Student: The target is a GST C-terminal domain-containing protein from Paramecium: MELFLSTDLNSQFLTLLTHYTRLVSTGRVKLVVLSNQALKLNEEGIIKIPSIPSLVTEDAQILTNVFSIAQYLTNISFTERILIGADNQTLGQVLQVFEAQRKIQGEELVEAFLKHLESRVFFVTNHVTLADLFLYIHTYDVVSTWNDEQKAGKYVHFFRWFKQVQALPQIAEINRTLGRVDVKPASPFVDIQSIGKQKKQK

The starting minibinder is: SELERLIDELEENYKTMSHKEVKKLAKRIAKVIKESGFKNKKMIKAFEKQLKKFEKEPKSNEYVGTMIYVAKRILALL

Tutor: Every structure and outcome here is a computational prediction, with no assay behind it.

Student: With the starting binder as the reference, what do Q50D and E62D do? Q50, on helix 3, hydrogen-bonds to target S35. E62, on helix 4, rests against target T7, L34 and S35 and shares a backbone hydrogen bond with S35.

Tutor: They are predicted to weaken binding greatly, leaving no reliable bound arrangement. Aspartate is shorter than either original residue and may not reach the same partners.

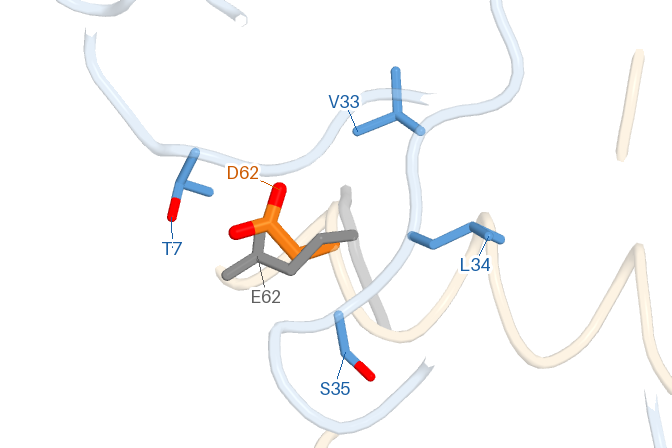
Binder E62D is shown near target T7, V33, L34 and S35, with the old side chain gray, the new one orange and target residues blue. In every panel, a dashed line is a polar contact in that particular model; the text follows the consensus of the predictions, so the two can differ.

Student: What about E62K with Y69V? Binder Y69, on helix 4, lies against target F4, V32, L34, I47 and I49 and hydrogen-bonds to the K48 backbone.

Tutor: Predicted binding is much weaker, and the binder's placement is uncertain. Valine probably covers too little of that hydrophobic patch, though the charge reversal could also contribute.

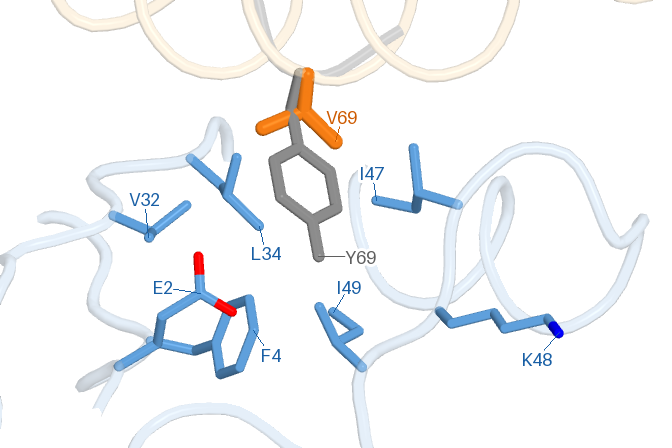
Binder Y69V is overlaid near target F4, V32, L34, I47 and I49.

Student: Suppose those positions become E62L and Y69L, alongside A46D? Binder A46, on helix 3, touches target I46.

Tutor: This variant is expected to weaken binding severely, and no dependable complex emerges. Leucine lacks tyrosine's ring and hydroxyl, while aspartate brings charge beside an isoleucine; either could be costly.

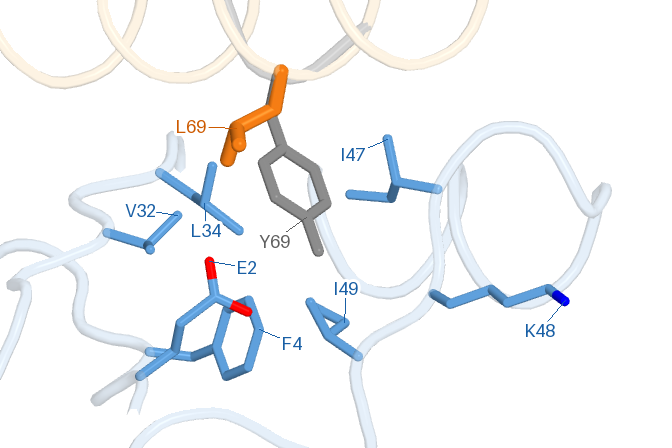
Binder Y69L is overlaid beside target F4, V32, L34, I47 and I49.

Student: How do E11D, K53L and T66N fare? E11, on helix 1, forms a salt bridge with target K30; K53, on helix 3, hydrogen-bonds to target Q37; and T66, on helix 4, hydrogen-bonds to the side chain and backbone of target S35.

Tutor: They weaken predicted binding sharply, with no trustworthy contacts to inspect. Aspartate may fall short of the salt bridge, or asparagine may miss threonine's bonding geometry.

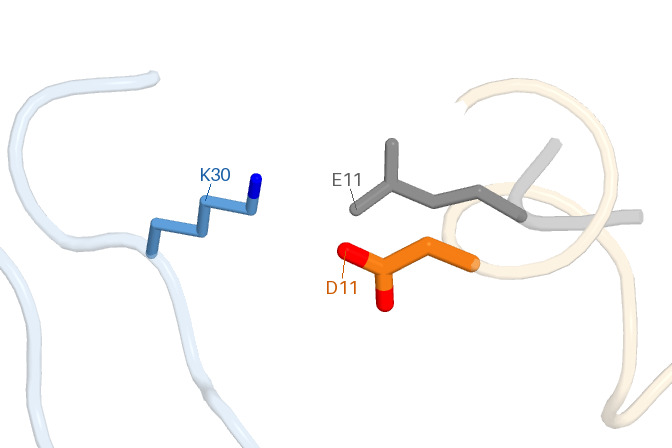
Binder E11D is overlaid near target K30.

Student: And M43Y, K49H and G65F? On helix 3, M43 contacts target I46 and K49 grazes target Q37. G65, on helix 4, just reaches target V33 and L34.

Tutor: Modelled binding is far weaker, and the docking is unresolved. Glycine lets a helix approach closely, so a phenyl ring there might hold the partners apart.

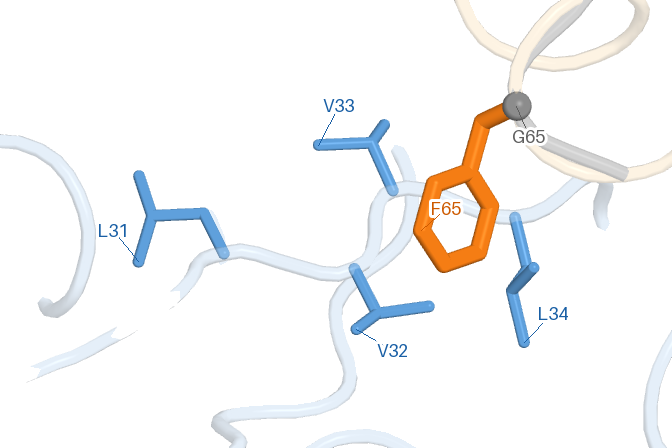
Binder G65F is overlaid against target L31, V32, V33 and L34.

Student: What happens with E11D, Y69D and K72D? Binder E11 pairs with target K30, while binder K72, on helix 4, puts a like charge near it.

Tutor: A large weakening is predicted, without a credible complex. Any relief of repulsion is probably outweighed by putting aspartate on the hydrophobic patch that binder Y69 covers.

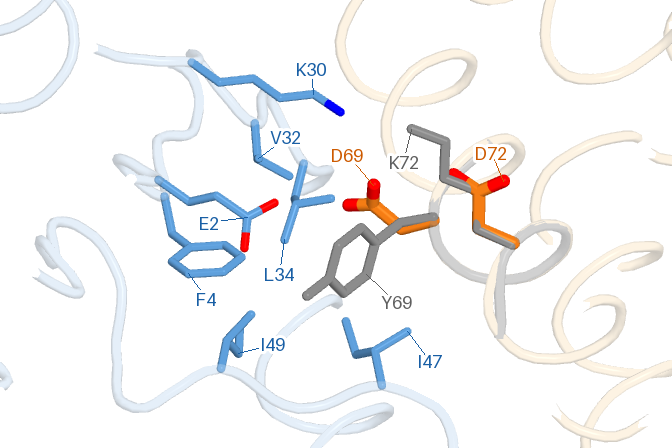
Binder Y69D and K72D are overlaid near target F4, K30, V32, L34, I47 and I49.

Student: What if T66I and Y69I replace the residues facing target S35 and that patch?

Tutor: Binding is predicted to weaken greatly, and the arrangement is uncertain. Isoleucine is branched like threonine but has no hydroxyl, so both substitutions remove hydrogen-bonding groups, a plausible cost on top of losing the ring.

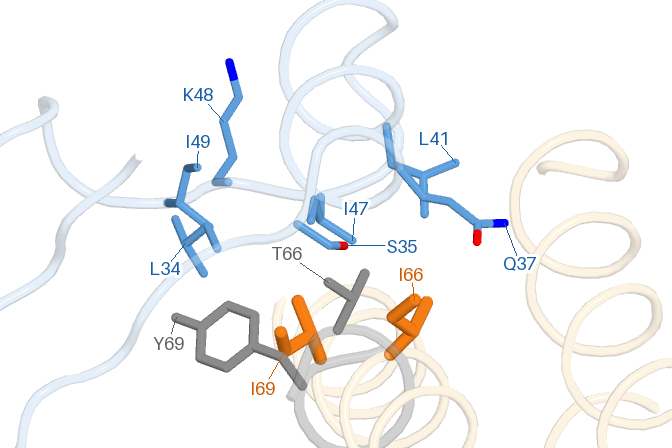
Binder Y69I and T66I appear with target L34, S35, I47, K48 and I49.

Student: Q50T and T66W both change hydrogen-bond partners of target S35. What follows?

Tutor: The prediction is much weaker binding, with no settled placement. Threonine may be too short to replace glutamine, and tryptophan too bulky beside the serine.

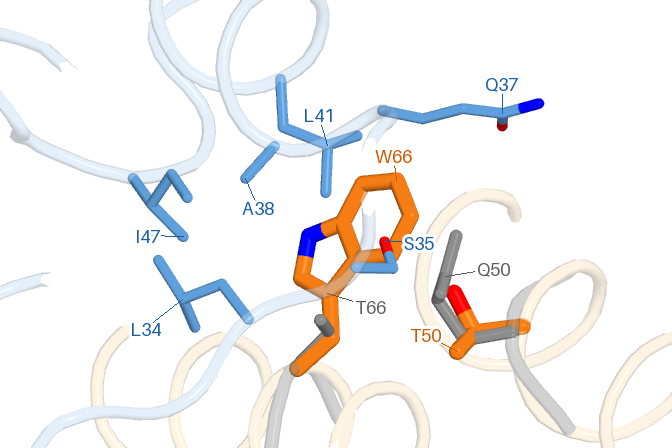
Binder T66W and Q50T are overlaid near target L34, S35, Q37, A38 and L41.

Student: How about K42R, K53E and E62K? K42, on helix 3, brushes target I46; binder K53 bonds to target Q37, and binder E62 lies along target L34 and S35.

Tutor: These are predicted to weaken binding. The binder sits differently, and none of the new residues keeps a consistent target contact. The charge reversals may disfavor the original orientation.

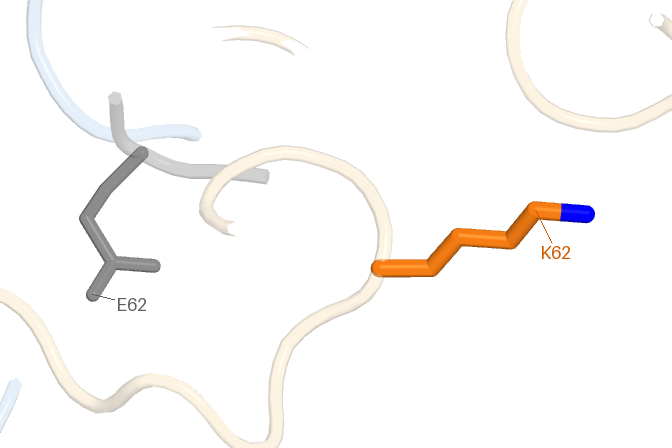
Binder E62K is shown with the old binder overlaid on the new pose and no target residue near enough to draw.

Student: What do E62R, G65D and R73K give? The first two positions adjoin target L34, while R73, on helix 4, sits near the likewise positive target K48.

Tutor: Computed binding weakens, and the contacts cannot be assigned reliably. Aspartate may fit poorly in the space glycine leaves, although nothing separates its effect from the others.

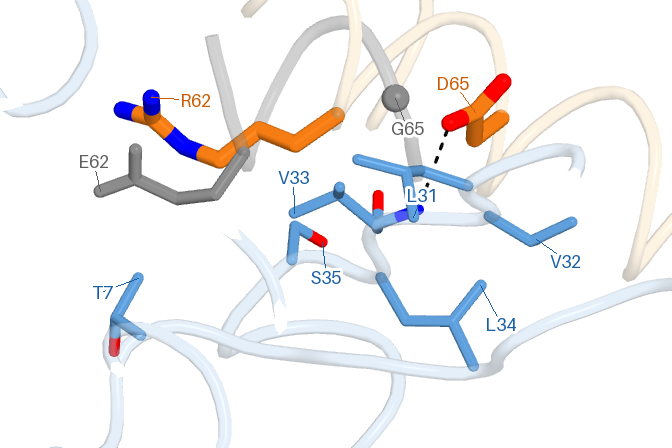
Binder E62R and G65D appear with target T7, V32, V33, L34 and S35.

Student: And M43R, A46F and K49E? Binder M43 and A46 both lean on target I46, and binder K49 skims target Q37.

Tutor: Together they weaken predicted binding drastically, yielding no convincing complex. Added charge and bulk around target I46 could spoil a close nonpolar fit.

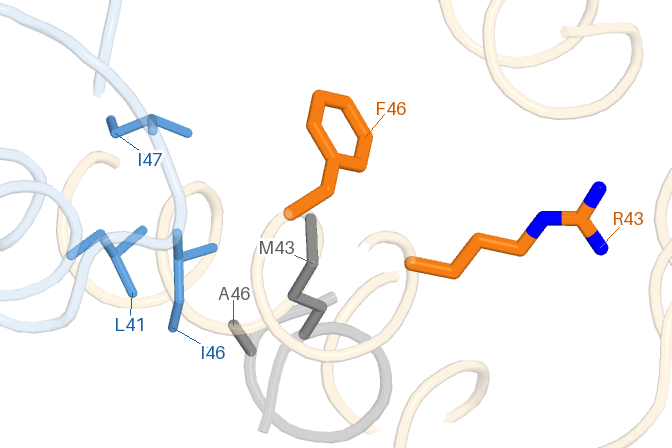
Binder A46F and M43R are overlaid near target L41, I46 and I47.

Student: What about T16K, V70I and A76E? V70, on helix 4, contacts target I46 and I47. Binder T16, on helix 1, and A76, on helix 4, make no lasting target contact.

Tutor: This variant is predicted to strengthen binding, and it becomes the reference with all three substitutions. Binder I70 rests on target I47, while binder K16 and E76 stay off the interface. Binder E11, Q50 and E62 gain packing against target K30, Q37 and V33, respectively. Isoleucine's extra carbon may adjust the fit, but the other substitutions could help indirectly.

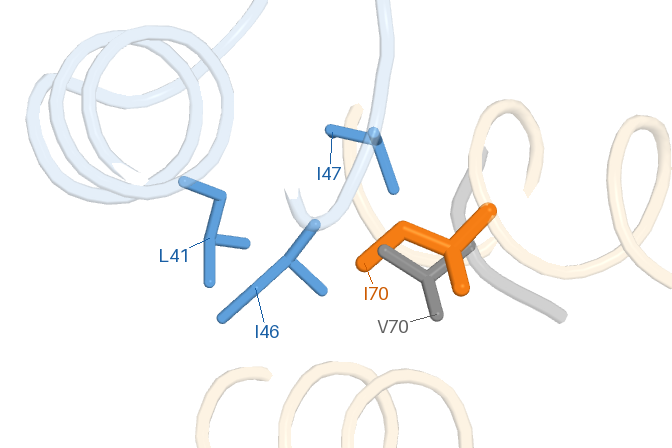
Binder V70I appears with target L41, I46 and I47.

Student: From there, what do K42M, T66I and Y69W do? Binder K42 now rests on target I46. Binder T66 bonds to target S35 and touches A38, and binder Y69 meets target L34, I47, K48 and I49, keeping its backbone bond.

Tutor: Expected binding weakens greatly, with no reliable docking. Losing threonine's hydroxyl may be responsible, or tryptophan may be too large for the patch.

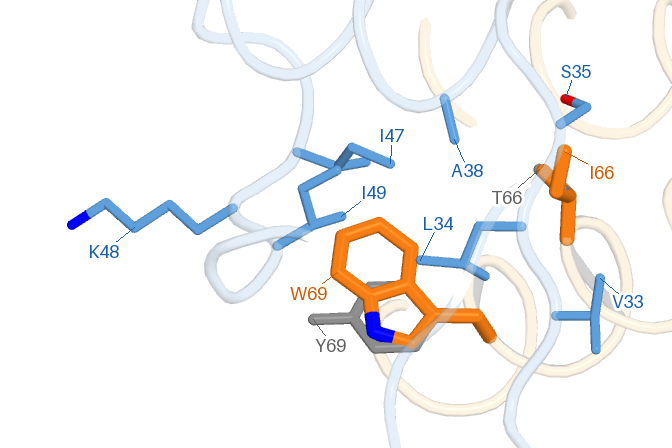
Binder Y69W and T66I are overlaid near target L34, S35, A38, I47, K48 and I49.

Student: How do K49R, K53R and G65A compare? In the reference, K49 lies against target Q37, K53 only grazes it, and G65 skims target V33 and L34.

Tutor: Though conservative, they are predicted to weaken binding sharply. Binder R49 brushes target L41, E44 and I46, binder R53 settles against target Q37, and binder A65 keeps glycine's light contacts. Binder E11 loses its packing on target K30. These modest shifts do not readily explain so large a loss.

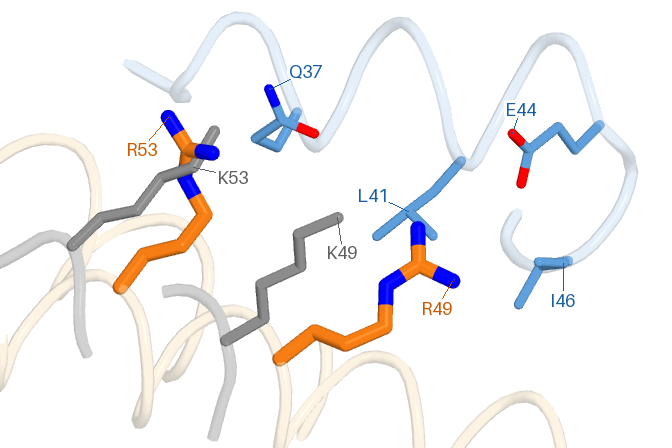
Binder K49R and K53R appear with target Q37, L41, E44 and I46.

Student: What of A46F, G65V and T66L? Here A46 touches target L41, G65 borders target V33 and L34, and T66 bonds to target S35.

Tutor: Much weaker binding is predicted, and the binder has no clear placement. All three side chains grow, suggesting crowding, and leucine cannot supply threonine's hydrogen bonds.

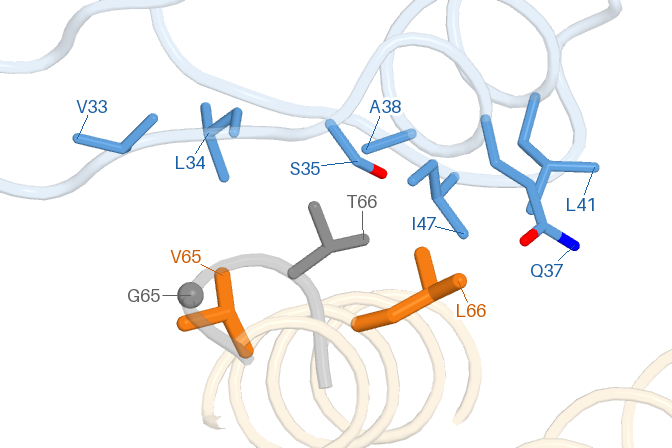
Binder T66L and G65V appear with target V33, L34, S35, A38 and L41.

Student: And K53L with N61Q? K53 lightly touches target Q37, and N61, on helix 4, just reaches target V33.

Tutor: The pair is predicted to strengthen binding greatly and becomes the reference. Both new residues keep the same faint contacts. Binder M43 and A46 regain target I46, and binder Y69 regains target V32 but loses its bond to the K48 backbone. Binder A46 and Q50 stop packing against target L41 and Q37, respectively.

Local contacts do not explain the gain. Leucine and glutamine favor helices and might improve how the binder sits. K53L also appears in the much weaker predicted variant with E11D and T66N, so it cannot be credited alone.

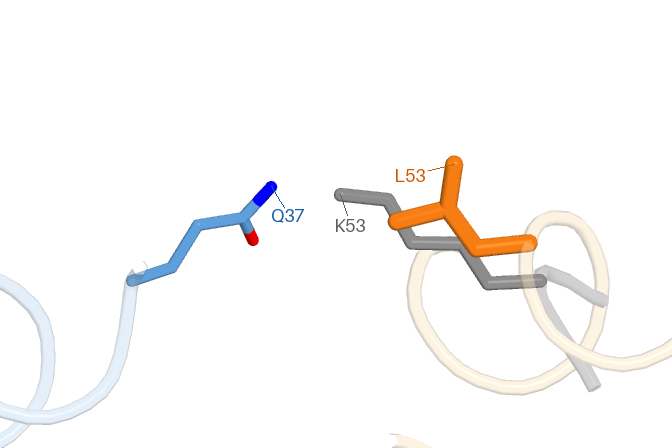
Binder K53L appears beside target Q37.

Student: Which design is best overall?

Tutor: That reference, carrying T16K, K53L, N61Q, V70I and A76E, is predicted to bind far more strongly than the start, with a confidently modelled interface: SELERLIDELEENYKKMSHKEVKKLAKRIAKVIKESGFKNKKMIKAFEKQLKLFEKEPKSQEYVGTMIYIAKRILELL

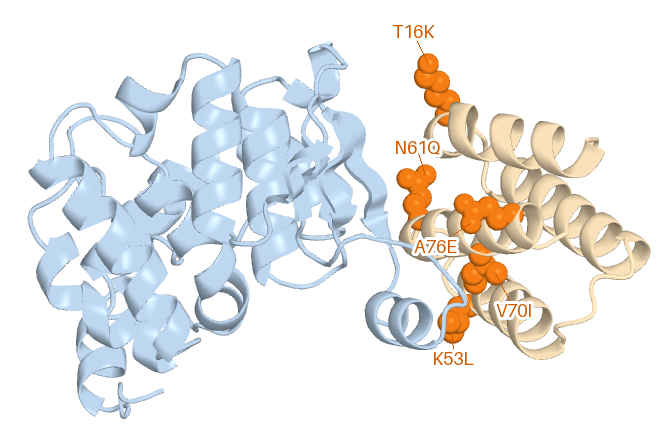
The final complex shows the target in pale blue and the binder in pale orange, with side chains that differ from the start as orange spheres.

Student: What does this target want from a binder?

Tutor: The predictions favor hydrophobic coverage by helices 3 and 4. Binder Y69 spreads an aromatic ring over target F4, V32, L34, I47 and I49. Binder I70 and R73 cover target I46 and I47, while binder K42, M43 and a small A46 gather around target I46.

They also favor polar partners alongside: binder T66 and Q50 hydrogen-bonding to target S35, binder E62 and Y63 lying against that serine, and binder E11 pairing with target K30.

Every variant that replaces binder Y69, T66 or E62, or enlarges G65 or A46, has weaker predicted binding. Since the substitutions come in groups, these are cautions rather than isolated effects. The predictions favor preserving that center, keeping new charge off the hydrophobic patch, and exploring around it, where even conservative substitutions need checking.